Designing a minibinder against HypA

Our target is the hydrogenase maturation factor HypA from Martelella lutilitoris: MHELSICESLVTIMEEEAERQKFTRVKRVCLEIGPFSGVEIDALRFSFEIAVRGTVAEDAVLDIEQPQTEAKCMVCGNKMAVEDHFAICPHCGSGQLQASGGNMLRIRALEVI

We start from this 79-residue minibinder: GRIIPEDEVGKYDPYSRNPVPEETREKVAEDLRANGIVVDNIMVVKRGEYYIAVYEDEDEDVILNLLRFDEDEDEFIII

Backbone model:
Amino acid sequence: MHELSICESLVTIMEEEAERQKFTRVKRVCLEIGPFSGVEIDALRFSFEIAVRGTVAEDAVLDIEQPQTEAKCMVCGNKMAVEDHFAICPHCGSGQLQASGGNMLRIRALEVI
Amino acid sequence: GRIIPEDEVGKYDPYSRNPVPEETREKVAEDLRANGIVVDNIMVVKRGEYYIAVYEDEDEDVILNLLRFDEDEDEFIII
């Protein structure tokens, strides 16, 4: 499952940081997930609980922020606010969109012990 | 507990994982290139009968292309 693979990558990052910065447990993970990141949030939360078992992040609280992004239709030039990656231009029906971001998934902060 | 801020944590690469099989991702990339699109790293997502390709252009703008697979032509078509 894609979201499980993402969570396994996040755990790898946190395990590496635990070694580098000398902490033993992650209590909270604060994520920012852009609308074009390809992530289904409910699936990510489910996968996270599985992926963190036996790791420094076991039982960590997962806080997720989902910002909106503005996109421009590449065909008609009209702008729209988008909340997920499956969007079409409401003016002309094109699926060709351009934005200045929104493809990110990033750790905004960790709370550790 | 101690707070580790964003600039002190390793980065996740959004293109390092794809929700579709590698074979499908490669075919989408190939078909986009055949349409004159310069693609390097792409993410491909399937939603029902449609696919969405997400990639960055030369100016680092994020591009989304809605795609349909044409079984008769064996290719992904930009919508």

The site has two parts. The binder's first strand and the following loop run along the target strand from Leu105 to Val112 and the helix beside it. Further binder strands cover target His85 and Phe86 and pair with the stretch from Gly95 to Ala99. Every structure and binding effect here, however plausible, is computed rather than measured.

Our first trial changes binder Glu6 to Trp, Asn18 to Ala and Leu66 to Arg. According to the structural model, this decreases binding. Trp6 reaches target Ile13 and Leu110 but gives up the glutamate's salt bridges to Arg106 and Arg108. Arg66 loses the leucine's contact with target Phe86, while position 18 had little contact to lose. Either of the larger losses could be responsible.

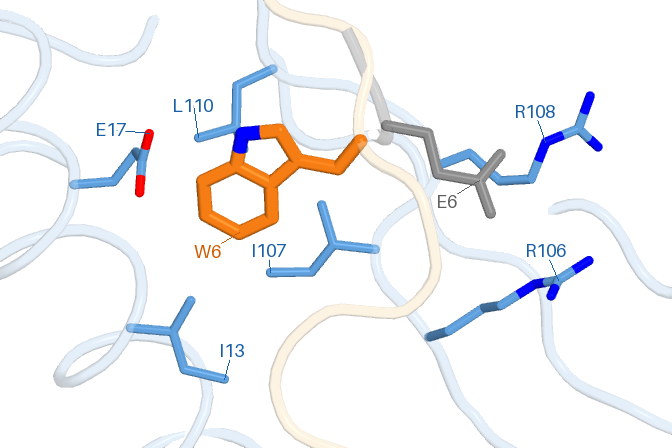
Glu6 to Trp near target Ile13, Arg106, Arg108 and Leu110, with the old side chain gray, the new one orange and target residues blue. These views use one predicted model apiece and draw its polar contacts as dashes; only those that persist from model to model count as bonds in the text.

Next come Tyr12 to Asn and Ile52 to Leu, and predicted affinity falls far below that of the current lead, still our starting design. Tyr12 lay against target Ile6, Ser9, Leu10 and Leu105, and Ile52 against His85 and Phe86. The variant cannot be placed reliably on the target. Losing a large ring from a mostly nonpolar patch is a plausible cause, though the two mutations are not separated.

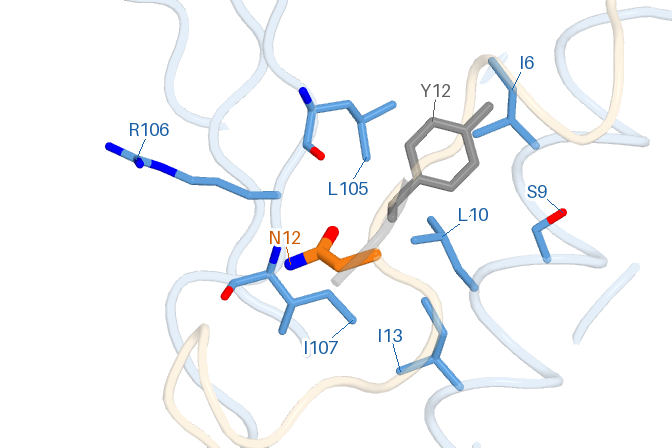
Tyr12 to Asn, laid onto the earlier pose, near target Ile6, Ser9, Leu10 and Leu105.

With Glu8 to Lys and Val9 to Met, the binder is predicted to underperform the current lead. Lys8 keeps the backbone hydrogen bond to target Gln21, and Met9 adds Glu17 and Ala109 to the valine's contacts with Ile107 and Leu110. These contacts do not explain the decline.

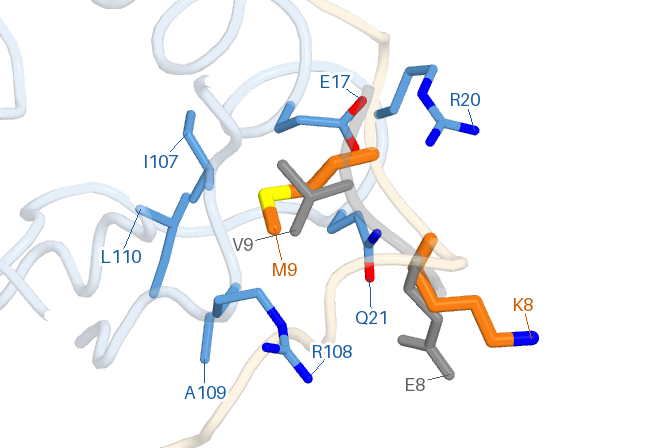
Val9 to Met and Glu8 to Lys near target Glu17, Gln21, Ile107 and Leu110.

Now take Ile63 to Thr alone, which the model says weakens binding. In the binder's fourth strand, isoleucine rests on target Met74 and Gln98. The smaller, more polar threonine loses Met74 and only grazes Gln98, suggesting that this spot needs nonpolar bulk.

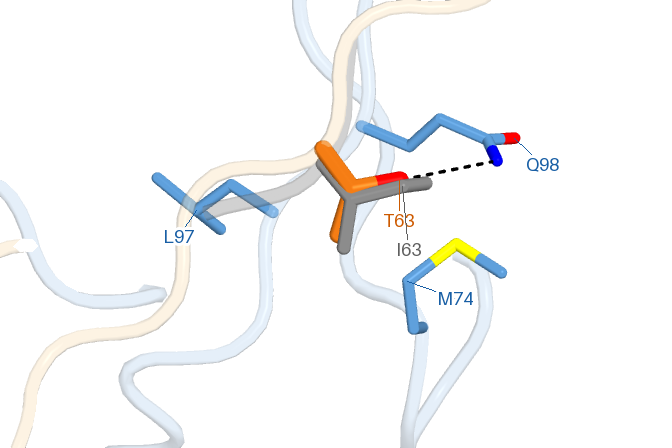
Ile63 to Thr beside target Met74, Leu97 and Gln98.

For Glu8 to Thr with Ile52 to Val, predicted affinity improves, and this becomes the current lead. The pose shifts. Position 8 leaves target Gln21 to sit loosely near Ile13 and Ile107, and the backbone pairing with Val112 passes from binder Arg2 to Gly1. Val52 still touches target His85 and Phe86. The new seating may be what helps, but we cannot credit either mutation alone.

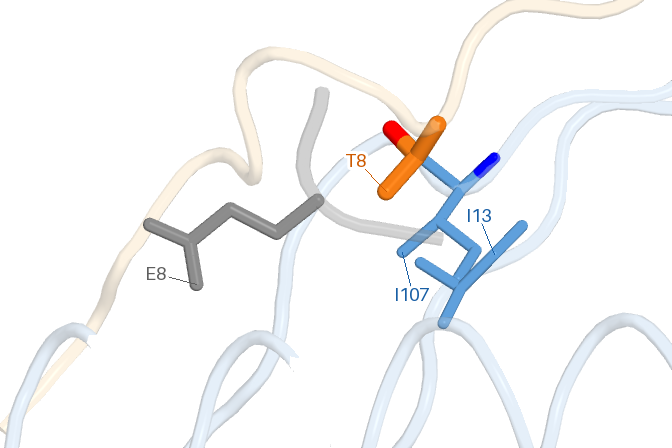
Glu8 to Thr near target Ile13 and Ile107, with the old binder laid onto the new pose.

Asp7 to Asn, Asn18 to Ser and Asp61 to Asn together are expected to match the current lead, so we leave them behind. Loop positions 7 and 18 make little contact either way. Asn61 stays against target Gln98 without the aspartate's hydrogen bond, which suggests that bond is dispensable.

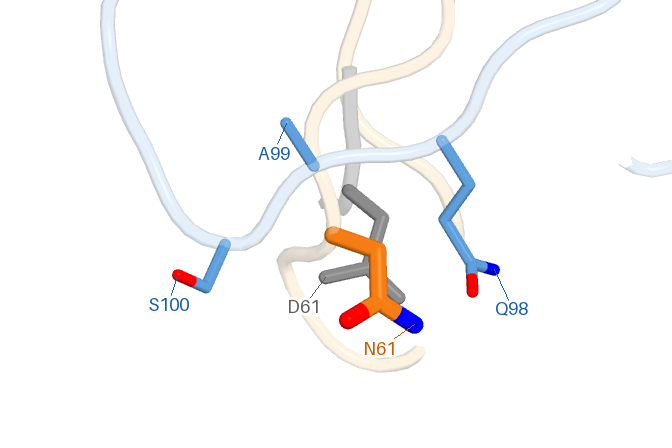
Asp61 to Asn beside target Gln98, Ala99 and Ser100.

In the model, combining Gly1 to Val, Tyr51 to Val and Leu66 to Tyr reduces binding. Val1 loses the backbone pairing with target Val112, and position 51 loses a faint touch on Phe86. Tyr66 gains contacts with target Phe86 and Ile88, but its backbone bond moves from Gly95 to Gln96. Disturbed strand pairing may outweigh the added packing.

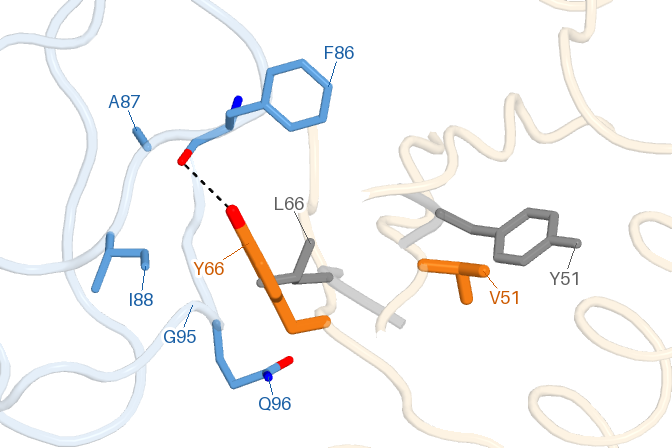
Leu66 to Tyr and Tyr51 to Val near target Phe86, Ile88, Gly95 and Gln96.

The next trial is Gly10 to Ile, and computed affinity rises, giving us a new lead. Glycine, with no side chain, hardly met the target. Isoleucine nestles against target Leu10, Leu105 and Ile107, between helix and strand, and pairs its backbone with Leu105. Binder Arg2 also regains its pairing with target Val112. The likely benefit is that a hydrophobic hollow is now filled.

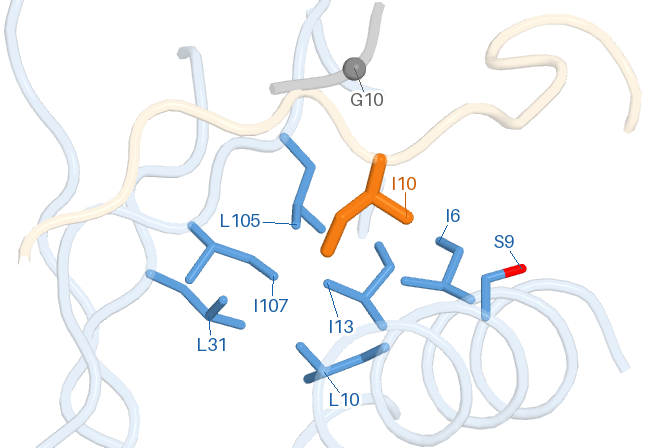
Gly10 to Ile among target Leu10, Leu105 and Ile107.

At the same position, Ile10 to Glu is predicted to fall short of the current lead. Glutamate keeps the backbone pairing with target Leu105 but loses Leu10 and Ile107. That points to the side chain as important, since a charged group is poorly suited to such greasy surroundings.

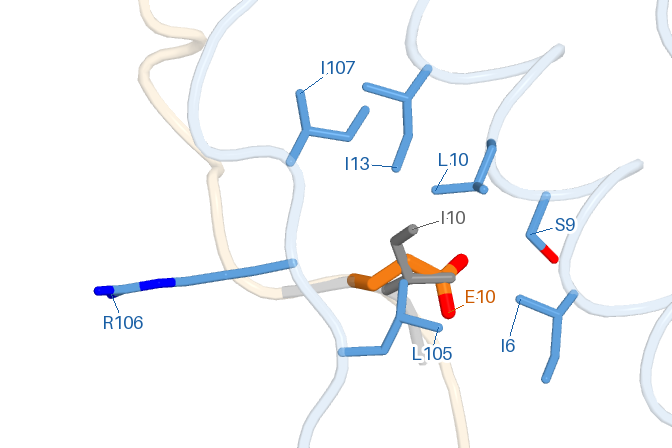
Ile10 to Glu among target Leu10, Leu105 and Ile107.

According to the model, Arg2 to Tyr, Val9 to Gln and Leu64 to Ala together lower binding. Tyr2 bonds to target Glu111 but abandons Gln21 and Val112. Gln9 loses the valine's packing against target Met104 and Arg106. Ala64 preserves the backbone pairing with target Leu97 but no longer packs against it. With losses at all three sites, we cannot apportion the blame.

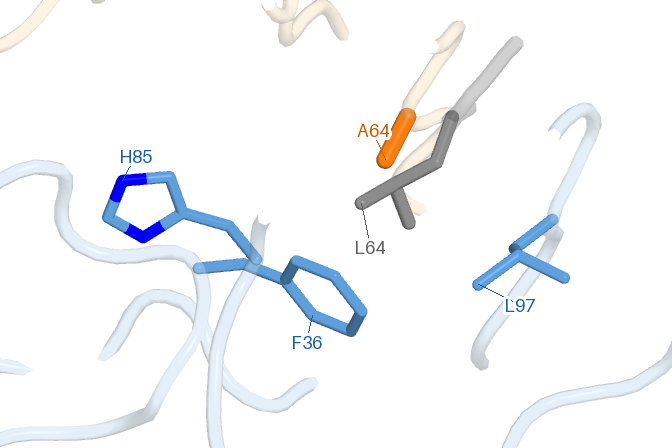
Leu64 to Ala near target Phe36, His85 and Leu97.

After Glu6 to Phe, Asp7 to Tyr and Asn65 to Tyr, predicted affinity is about unchanged, and the lead stays. Phe6 removes a negative charge close to target Glu17, and Tyr65 picks up Met74 and Gln96. Tyr7, however, trades salt bridges with target Arg106 and Arg108 for simple packing. Gains and losses may cancel.

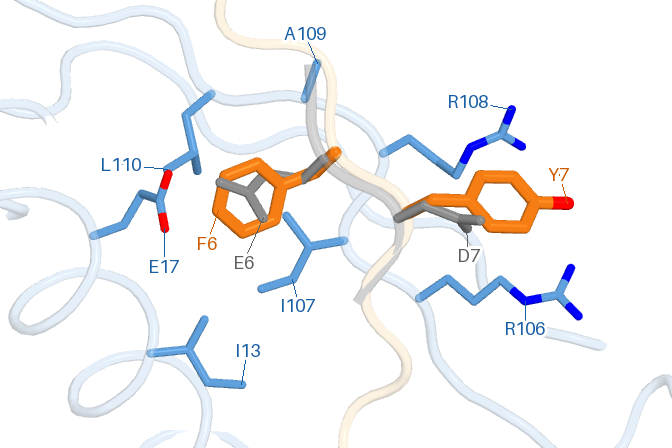
Glu6 to Phe and Asp7 to Tyr near target Glu17, Arg106, Arg108 and Leu110.

Tyr12 to His comes out level with the current lead in the prediction and is not kept. In this pose, tyrosine lies against target His2, Ile6, Ser37 and Val39. Histidine retains His2, Ile6 and the hydrogen bond to the Ser37 backbone, so a smaller ring appears sufficient.

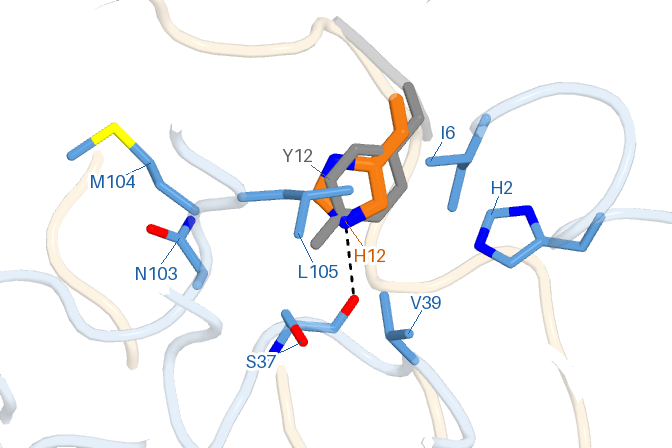
Tyr12 to His near target His2, Ile6, Ser37 and Val39.

The model finds that Pro14 to Leu with Met43 to Phe leaves binding essentially unaffected, and we keep neither. Position 14 only skims the target loop around Ser37 in both forms. Phe43 holds target Gly38 but loses His85. The extra bulk seems to find no useful pocket.

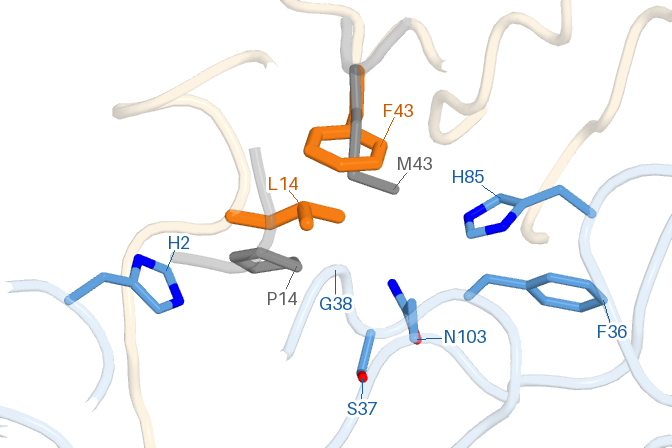
Met43 to Phe and Pro14 to Leu near target Ser37, Gly38, His85 and Asn103.

With Thr8 to Leu, expected affinity holds steady, so threonine stays. The side chain swaps target Ile13 and Ile107 for Glu17, while neighboring binder Glu6 loses some packing. The backbone pairing with target Ile107 survives, which may explain the tolerance.

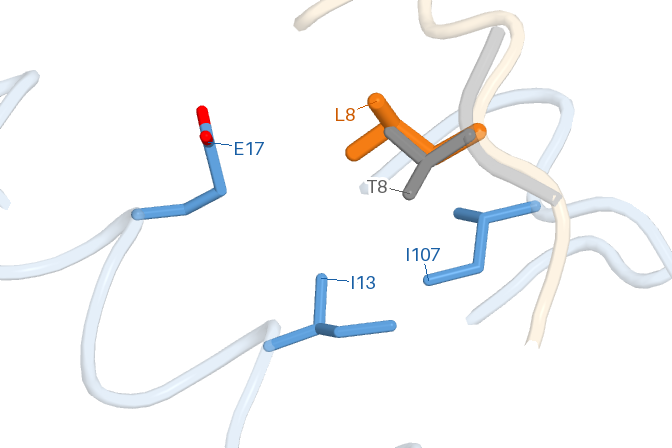
Thr8 to Leu near target Ile13, Glu17 and Ile107.

Tyr51 to Glu is predicted to tie with the current lead, which remains in place. This third-strand tyrosine only brushes target Phe86, and glutamate makes no lasting contact. The position apparently contributes little to the interface.

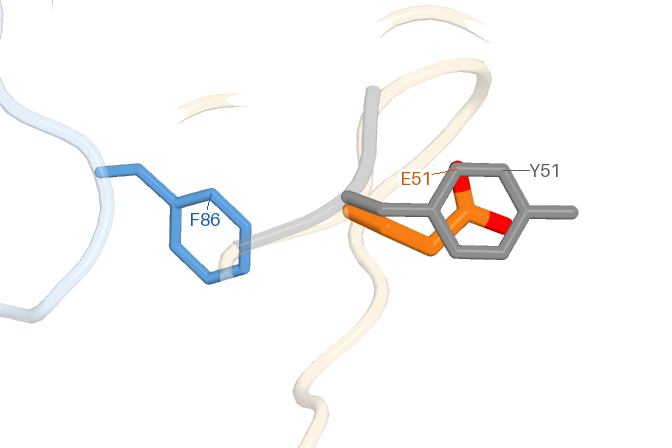
Tyr51 to Glu near target Phe86.

Now we pair Glu6 to Leu with Val45 to Leu. Modelled binding increases, and both are carried forward. Leu6 keeps its contacts with target Ile107 and Leu110 and its backbone pairing with Arg108, without putting a like charge beside Glu17. Leu45 covers target His85 and Phe86, as valine did. Relieving repulsion may help, but the set containing Phe6 did that too without a net gain, so fit or the second mutation may also matter.

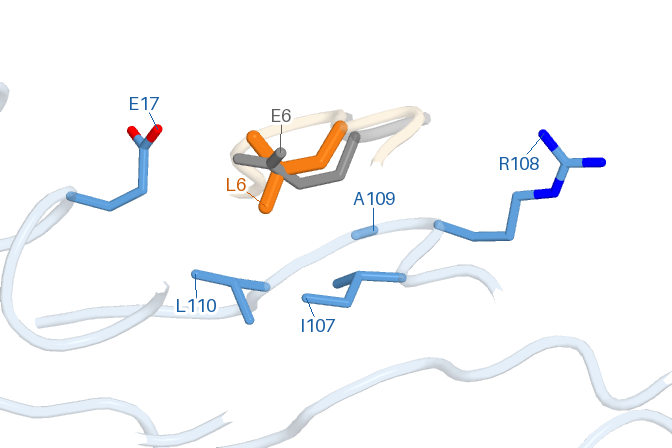
Glu6 to Leu near target Glu17, Ile107, Arg108 and Leu110.

For Asp7 to Asn, Ile42 to Tyr and Asp61 to Asn, predicted affinity improves again, and all three join the lead. Asn7 replaces salt bridges to target Arg106 and Arg108 with a hydrogen bond to Arg106. Asn61 loses its hydrogen bond to target Gln98, and position 42 has no stable contact before or after. The contacts do not account for this gain, and both asparagines appeared earlier in a set that made no difference.

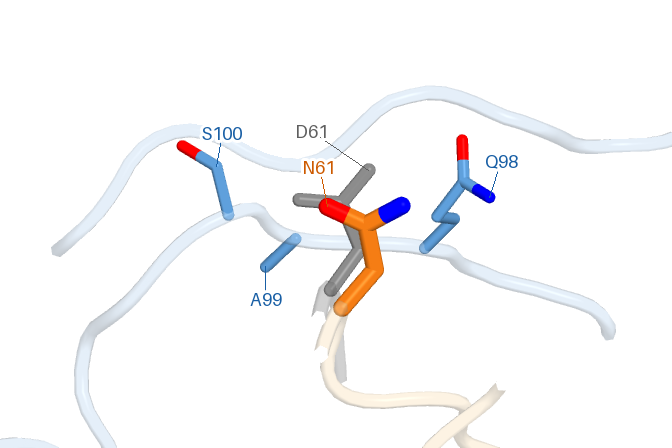
Asp61 to Asn near target Gln98, Ala99 and Ser100.

Tyr12 to Phe is computed to perform about as well as the current lead, so tyrosine stays. Without the hydroxyl, the hydrogen bond to target Ser37 disappears, but the ring keeps His2, Ile6, Ser37 and Val39 and adds Met104 and Leu105. Together with the histidine result, this suggests the ring matters more than the bond.

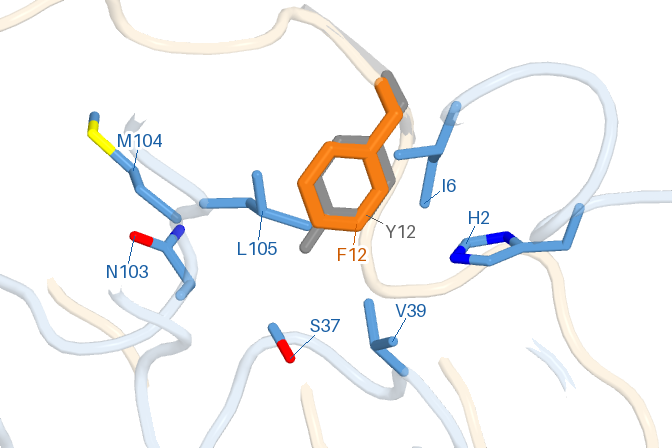
Tyr12 to Phe near target His2, Ile6, Ser37, Val39, Met104 and Leu105.

The best design overall carries Leu6, Asn7, Thr8, Ile10, Tyr42, Leu45, Val52 and Asn61. It is predicted to bind far better than the start, through a confidently modelled interface. Here is its sequence: GRIIPLNTVIKYDPYSRNPVPEETREKVAEDLRANGIVVDNYMVLKRGEYYVAVYEDEDENVILNLLRFDEDEDEFIII

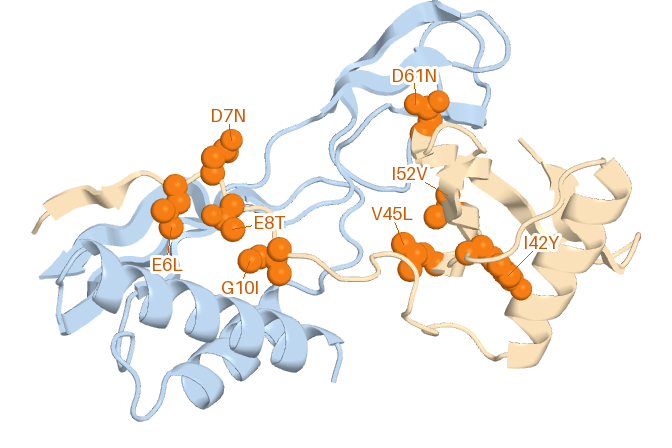
The final complex, with the target pale blue, the binder pale orange and the side chains that differ from the start as orange spheres.

So what does this target want? The predictions favor backbone pairing along two target stretches, Leu105 to Val112 and Gly95 to Ala99, supported by nonpolar side chains. The clearest cases are isoleucine at binder position 10, against target Leu10, Leu105 and Ile107, and isoleucine at 63, against Met74. Position 12 appears to want an aromatic ring, with Tyr, His and Phe all serving. With less certainty, because they were changed only in combinations, the predictions favor leucine at 6, Arg2 at the chain's start, and aliphatic residues at 45, 52, 64 and 66 around target Phe36, His85 and Phe86.

They argue against leaving position 10 empty or making it acidic, against a small polar residue at 63 and probably at 12, and against disturbing the paired strands. Binder positions 8 and 51 allow some freedom, and extra contacts alone do not guarantee better predicted binding.